Researcher: How does a binder grip a greasy, largely helical surface that has charged side chains around its rim? That is the problem posed by this site on a DUF1232 domain-containing protein from a Synergistaceae bacterium.

The target sequence is: MPDLDETQQKKLEKKFQVDMKKVSKSDVEKVLEKAEPVLKKLRSSTVEKVMVMAKQATLVFEMLKSWWKGEIDLPWKTVAAMTVSLLYLASPIDLLPDFFPLAGYFDDVFIVAVALELVQDELREFAEKKGLDLKEYGL

The starting design, an 85-residue minibinder, is: DDAEALLIELFTTAFDFFQLLLRNRSDPSFLDRLERIAREADRVFKRLLKRFKSPESRRAIRDIQREFNREVRRARRDYLRRARQ

Predicted complex (target, then binder):
Amino acid sequence: MPDLDETQQKKLEKKFQVDMKKVSKSDVEKVLEKAEPVLKKLRSSTVEKVMVMAKQATLVFEMLKSWWKGEIDLPWKTVAAMTVSLLYLASPIDLLPDFFPLAGYFDDVFIVAVALELVQDELREFAEKKGLDLKEYGL
Amino acid sequence: DDAEALLIELFTTAFDFFQLLLRNRSDPSFLDRLERIAREADRVFKRLLKRFKSPESRRAIRDIQREFNREVRRARRDYLRRARQ
């Protein structure tokens, strides 16, 4: 990313690019089935920053669902980034009750942040078409 | 579910940190925002270590804490270097 220190961020950016290349249509289907319970948990939070992140993640979910149904067109790169963001968001949160944090947890959060940043323009456009308050969604 | 809420807070705090790095590394308010994130993270890590007692969980939490603190120090150093140019 142009705003990141090349020496410390390149390893994580390579991991993100590898994960994006591995995304398949079956991964999209999987994330559409599994993300909603995690999003419900996030939306019920009383912590403001959690609620804002949850609203953005919900928009990603709705866009991806619309694409899956054939209702909108998105470049595959955008679909892949949206899928990666939801997969990494759902995985650590879904496992929390029965699981201690894994090595690389911090890296997974970075992947979510990078993926959501890459789709910010698409999120803004989608929200504007829906008449949503961009400020409320952190866009 | 107190454990789940704490882990979500940790996730969100780390997310805020990376978002700050990706969006506004040169913003005049960068250090103030970085400091607030670092203090928030410290509070979350203390509560996590109080809540999770198994050796495996505590080691994982301290590993994440050490990595996060290292990245915060790097971000501060990089910002101060840029601000002096």
């Amino acid at each position: 990313m142009p705003d990141l220190d090349e020496t410390q961020q390149k390893k994580l950016e390579k991991k993100f690019q590898v994960d994006m290349k591995k995304v398949s249509k079956s991964d999209v289907e999987k994330v559409l089935e599994k993300a909603e319970p995690v999003l419900k948990k996030l939306r019920s939070s009383t912590v403001e920053k959690v609620m804002v992140m949850a609203k953005q993640a919900t928009l990603v979910f709705e866009m991806l669902k619309s694409w899956w149904k054939g209702e909108i067109d998105l470049p595959w790169k955008t679909v892949a980034a949206m899928t990666v963001s939801l997969l990494y968001l759902a995985s650590p949160i879904d496992l929390l009750p029965d699981f201690f944090p894994l090595a690389g947890y911090f890296d997974d959060v970075f992947i979510v942040a990078v993926a959501l940043e890459l789709v910010q323009d698409e999120l803004r456009e989608f929200a504007e078409k829906k008449g949503l308050d961009l400020k409320e969604y952190g866009l | 579910d107190d454990a789940e809420a704490l882990l979500i807070e940790l996730f969100t705090t780390a997310f805020d940190f990376f978002q700050l790095l990706l969006r506004n590394r040169s913003d005049p308010s960068f250090l103030d925002r970085l400091e607030r994130i670092a203090r928030e993270a410290d509070r979350v890590f203390k509560r996590l270590l109080k809540r999770f007692k198994s050796p495996e969980s505590r080691r994982a939490i301290r590993d994440i804490q050490r990595e996060f603190n290292r990245e915060v120090r790097r971000a501060r150093r990089d910002y101060l270097r840029r601000a002096r140019q």

Modeller: The complexes are modelled, so every structure and binding outcome here is a prediction, not a measurement. The binder lays its first helix along the nonpolar surface, with its third helix alongside. Each variant changes the binder and is compared with the incumbent, the best design so far.

Researcher: Binder Phe18, in the first helix, rests against the target's Phe106, Val109 and Phe110. Assume p.Phe18Met is introduced. Is binding predicted to drop?

Modeller: Yes, it is predicted to drop, and the starting design stays. The variant has no reliable docked position, so its contacts are unknown. A flexible methionine probably makes a poor substitute for a broad, rigid ring among the target's aromatics.

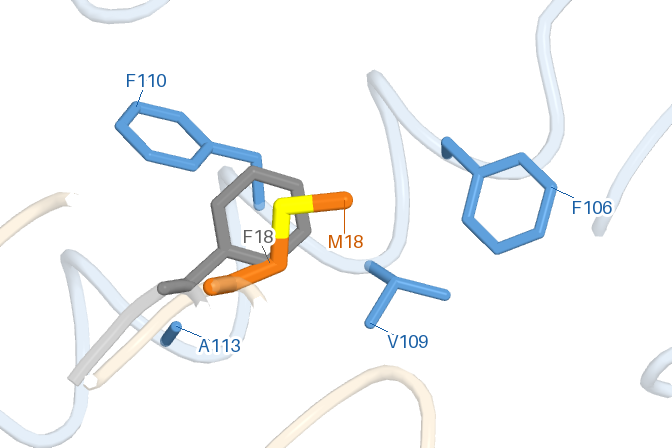
The p.Phe18Met change beside target Phe106, Val109 and Phe110, with the old side chain gray, the new one orange and target residues blue. Each close-up shows one of several predicted models, with close polar atoms joined by dashes; the description keeps to bonds found in a majority of the models.

Researcher: One turn along, binder Leu22 meets target Ala113, Val114 and Glu117. Is p.Leu22Tyr predicted to be beneficial, detrimental or neutral?

Modeller: Detrimental, so it is dropped. Again the binder cannot be placed with confidence. Tyrosine may be too long for a spot that suits a compact aliphatic side chain.

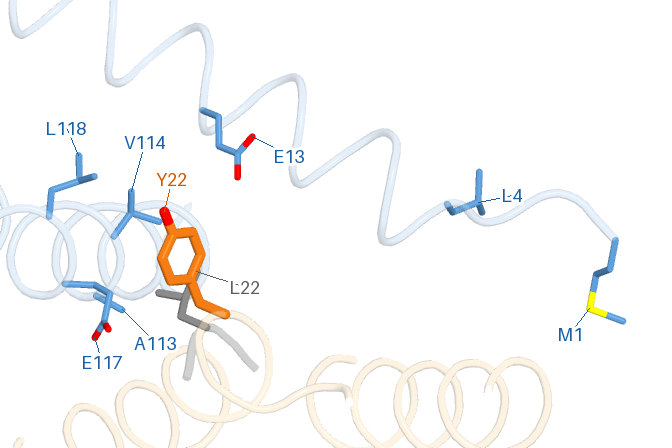
The p.Leu22Tyr change near target Ala113, Val114 and Glu117.

Researcher: Binder Thr12, in the middle of that helix, touches target Lys49 and Val50. How does p.Thr12Ala alter the modelled interaction?

Modeller: It is greatly enhanced in the prediction, and this variant becomes the incumbent. Ala12 keeps those neighbors and adds target Met53. Elsewhere, binder Thr13 meets target Lys49, while binder Gln19 and Arg23 gain hydrogen bonds to target Gln56 and the Gly138 backbone, respectively. Alanine favors helices, and removing threonine's branch may let this one settle closer.

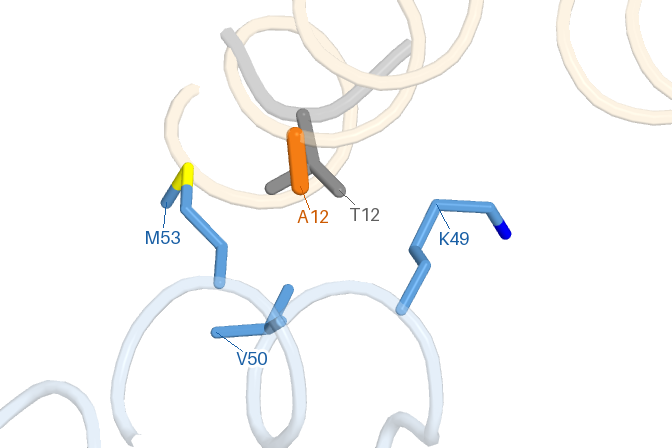
The p.Thr12Ala change with target Lys49, Val50 and Met53.

Researcher: In the third helix, binder Glu67 leans on target Phe106. Suppose p.Glu67Gln is present. Would the predicted binding be poorer?

Modeller: No, about as good as before, and the incumbent stands. Gln67 still touches Phe106, and binder Phe18 and Glu71 pick up target Leu4 without a net benefit. The charge at position 67 seems to matter little.

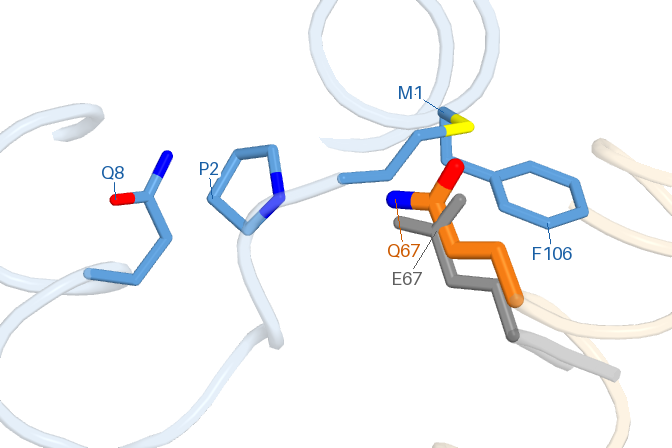
The p.Glu67Gln change near target Phe106 and Gln8.

Researcher: Binder Glu56, early in the third helix, has no lasting contact with the target. Claim: p.Glu56Gln and the incumbent are predicted to bind about equally. True or false?

Modeller: True, and the change is not kept. The glutamine makes no lasting contact either, so the target presumably hardly senses the lost charge.

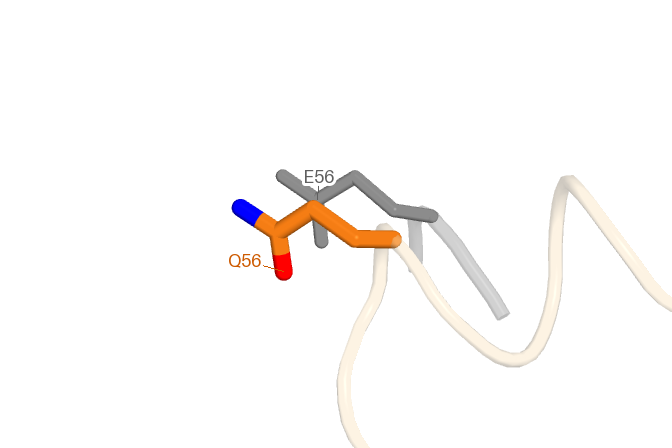
The p.Glu56Gln change, with no target residue close enough to draw.

Researcher: Binder Phe15, in the first helix, sits among target Met53, Val112, Ala113 and Leu116. In the third, Ser57 grazes target Phe100 and Asp78 has no steady partner. Would p.Phe15Tyr/p.Ser57Gln/p.Asp78Asn beat the incumbent in predicted binding?

Modeller: Most likely, yes, and all three changes carry forward. Tyr15 preserves the ring's packing and adds a hydrogen bond to target Gln56. Gln57 lies against Phe100, and binder Asn78 and Arg74 reach target Asp3. The added hydroxyl, the longer reach and the removal of an acid near the target's acidic N-terminus could each help, but their effects cannot be separated.

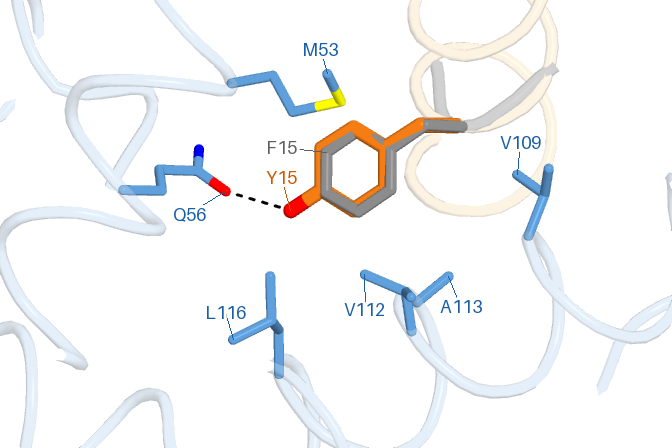
The p.Phe15Tyr change among target Met53, Gln56, Val112, Ala113 and Leu116.

Researcher: Binder Gln19, in the first helix, also hydrogen-bonds to target Gln56. Assume p.Gln19Asn is introduced. Is binding expected to fall?

Modeller: No, it is predicted to stay level, so Gln19 remains. The shorter amide loses that bond and only brushes target Ala113. Binder Arg23 also loses its bond to target Gly138, while binder Ile64 gains target Leu102. Those peripheral hydrogen bonds appear dispensable here.

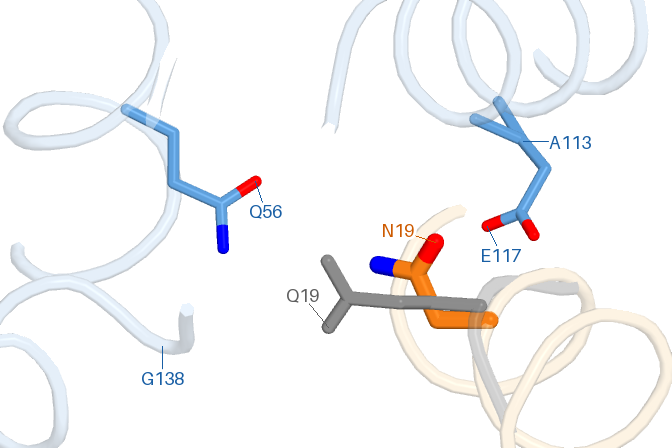
The p.Gln19Asn change near target Gln56 and Ala113.

Researcher: Binder Glu40, in the second helix, forms a salt bridge with target Lys49, while binder Gln57 and Glu67 touch target Phe100 and Phe106, respectively. Which predicted label fits p.Glu40Asp/p.Gln57Ile/p.Glu67Gln: beneficial, detrimental or neutral?

Modeller: Detrimental, and none is kept. Asp40 retains the salt bridge, the other two retain their aromatic partners, and binder Leu7 even gains target Phe99, so the contacts do not explain the loss. Since p.Glu67Gln alone is neutral in an earlier background, suspicion leans toward the other two changes.

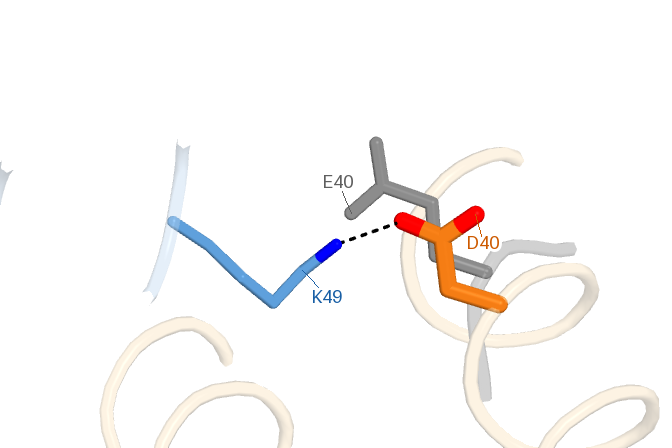
The p.Glu40Asp change beside target Lys49.

Researcher: Binder Thr13, in the first helix, also lies against target Lys49. What does p.Thr13Ser do to the computed interaction?

Modeller: It leaves it essentially unaltered, and Thr13 stays. Serine hydrogen-bonds to the lysine instead of packing against it, which looks like an even trade.

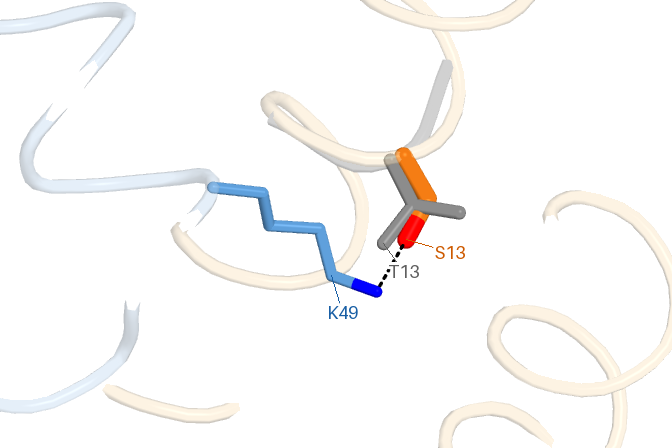
The p.Thr13Ser change beside target Lys49.

Researcher: Back to binder Glu67 and its contact with target Phe106. Suppose p.Glu67Phe is present. Would this be a poorer binder in the prediction?

Modeller: No, about as good, so the incumbent holds. The new ring meets Phe106, and binder Ile64 gains target Leu102. Acid, amide and aromatic all fare alike, suggesting that this position offers incidental contact with little preference for chemistry.

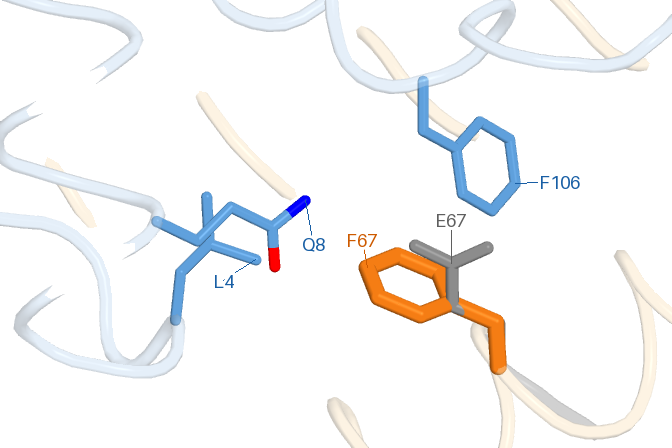
The p.Glu67Phe change near target Leu4, Gln8 and Phe106.

Researcher: Binder Arg23 ends the first helix. It forms a salt bridge with target Glu117 and hydrogen-bonds to Gln120 and the Gly138 backbone, though target Arg124 is close. Claim: p.Arg23Trp is predicted to bind about as well as the incumbent. True or false?

Modeller: False; it is predicted to bind far worse and is discarded. Trp23 touches Glu117 but loses the salt bridge and hydrogen bonds, and binder Leu22, Glu40 and Asn78 shed contacts too. This polar rim seems to need the arginine's charge and hydrogen-bond donors, which outweigh any repulsion from Arg124.

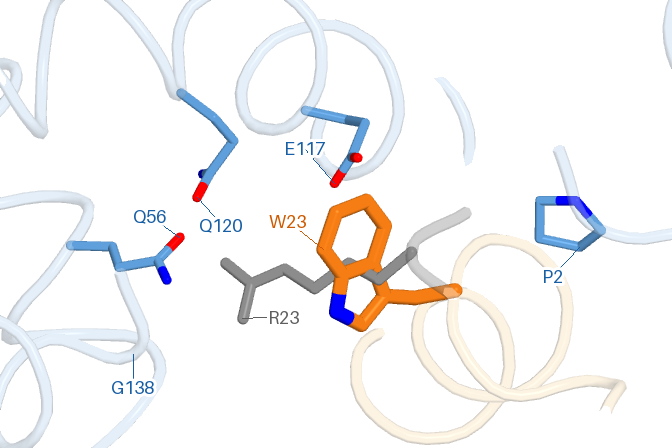
The p.Arg23Trp change near target Glu117, Gln120 and Gly138.

Researcher: Binder Ala14, in the first helix, faces target Phe106 and Val109. Would p.Ala14Leu be expected to outdo the incumbent?

Modeller: Most likely, yes, and it becomes the new incumbent. Leu14 has the same partners and probably fills nonpolar space that alanine leaves empty. Target Phe106 exchanges binder Ile64 for Glu71, binder Arg74 gains target Asp5, and a backbone hydrogen bond from binder Phe11 to target Tyr105 is lost.

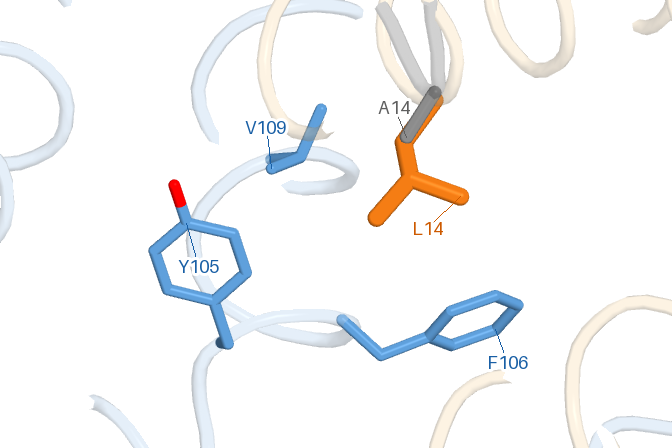
The p.Ala14Leu change with target Tyr105, Phe106 and Val109.

Researcher: Binder Asp16, in the same helix, only skims target Lys49. Assume p.Asp16Glu is introduced. Is binding predicted to weaken?

Modeller: No, it is predicted to hold level, and Asp16 stays. Glutamate also only skims the lysine, so the extra length apparently adds nothing useful.

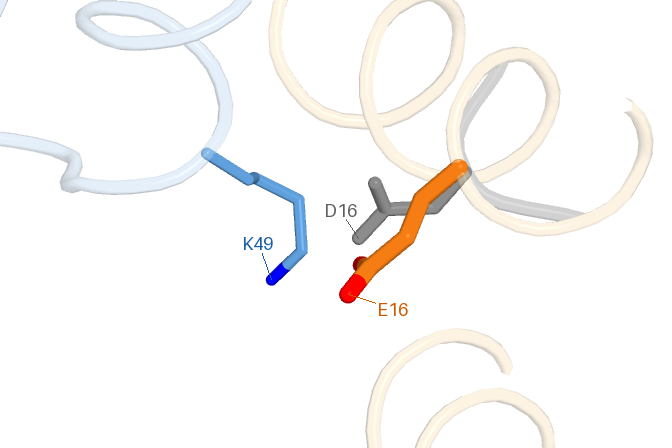
The p.Asp16Glu change near target Lys49.

Researcher: Binder Leu22 sits against target Ala113, Val114 and Glu117. Binder Arg25, in the following loop, hydrogen-bonds to target Gln9, and binder Ile61, in the third helix, touches target Phe100. Is p.Leu22Glu/p.Arg25Glu/p.Ile61Val predicted to be beneficial, detrimental or neutral?

Modeller: Strongly detrimental, and the incumbent remains. No dependable arrangement of the complex emerges. Putting an acid on a nonpolar patch beside Glu117 is a plausible cause, but reversing the loop's charge or trimming Ile61 could also contribute.

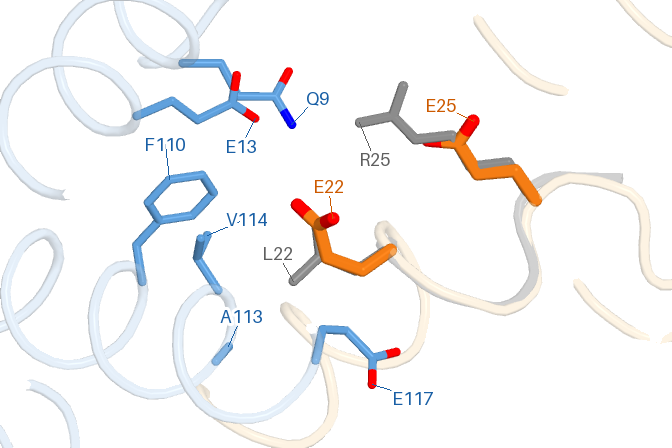
The p.Leu22Glu and p.Arg25Glu changes, overlaid on the earlier design's pose, near target Gln9, Ala113, Val114 and Glu117.

Researcher: Binder Arg70, in the third helix, has no persistent target partner. How does p.Arg70Lys affect the predicted interaction?

Modeller: It is about the same, and the change is not adopted. Lysine keeps the charge and finds no partner either, so there is presumably little for the target to distinguish.

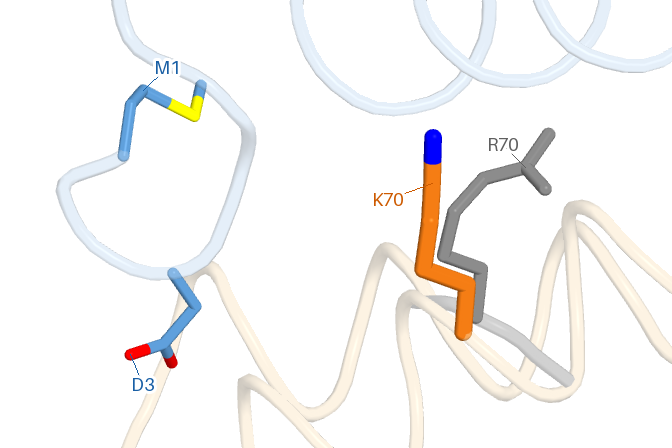
The p.Arg70Lys change with target Met1 and Asp3.

Researcher: Binder Phe52, in the loop before the third helix, contacts target Phe100. Suppose p.Phe52Ile is present. Would the modelled binding be poorer?

Modeller: No, about as good as before, and Phe52 stays. Isoleucine maintains the contact, suggesting that nonpolar bulk suffices here without a ring.

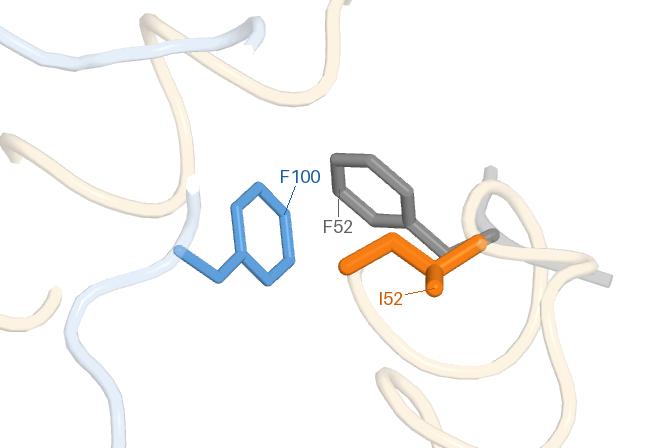
The p.Phe52Ile change beside target Phe100.

Researcher: Binder Phe11, in the first helix, nestles among target Met53, Leu89, Ile93, Tyr105 and Val109. Claim: p.Phe11Gln and the incumbent have about equal predicted binding. True or false?

Modeller: False; the variant is predicted to bind far worse and is rejected. Gln11 keeps Met53 and gains hydrogen bonds involving the Leu89 backbone and Tyr105, but most of the ring's packing disappears. Those bonds probably cannot repay the cost of burying an amide in a poorly filled, greasy pocket.

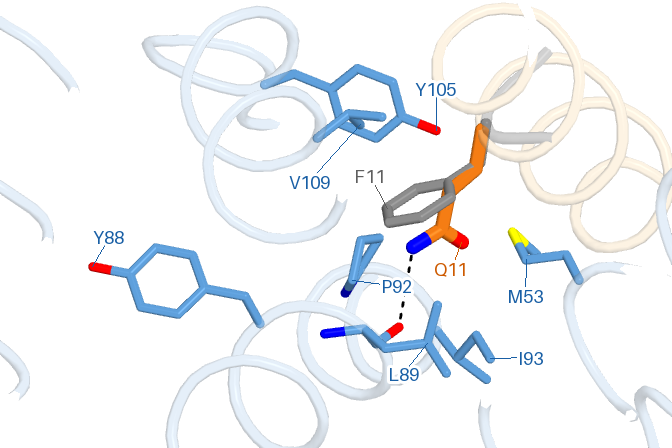
The p.Phe11Gln change among target Met53, Leu89, Ile93, Tyr105 and Val109.

Researcher: Which design comes out best overall?

Modeller: The one carrying p.Thr12Ala/p.Ala14Leu/p.Phe15Tyr/p.Ser57Gln/p.Asp78Asn. It has a confidently modelled interface and is predicted to bind far better than the starting design.

Its sequence is: DDAEALLIELFATLYDFFQLLLRNRSDPSFLDRLERIAREADRVFKRLLKRFKSPEQRRAIRDIQREFNREVRRARRNYLRRARQ

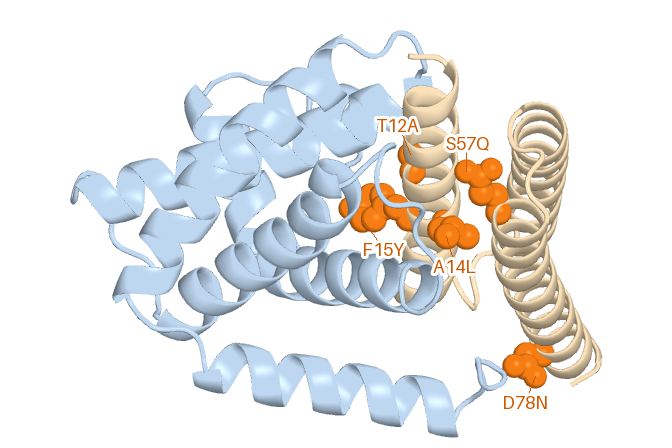
The final complex, with the target pale blue, the binder pale orange and side chains that differ from the start as orange spheres.

Researcher: What does this target want from a binder?

Modeller: The predictions favor a first helix whose nonpolar face is sized position by position. That means phenylalanine at 11 for the pocket by target Leu89 and Ile93, phenylalanine at 18 by target Phe106 and Phe110, and leucine at 14 and 22. Position 12 does better with little alanine against target Val50 and Met53. Tyrosine at 15 combines packing with a hydrogen bond, though its benefit is seen only alongside Gln57 and Asn78.

At the rim, the predictions favor arginine at 23, facing target Glu117 and Gln120. Binder positions 13, 16, 19, 52, 56, 67 and 70 tolerate the single changes tried but gain nothing from them. They argue against a polar side chain at 11, a flexible substitute for the ring at 18, a large aromatic at 22 or 23 and, less certainly, acids at 22 and 25.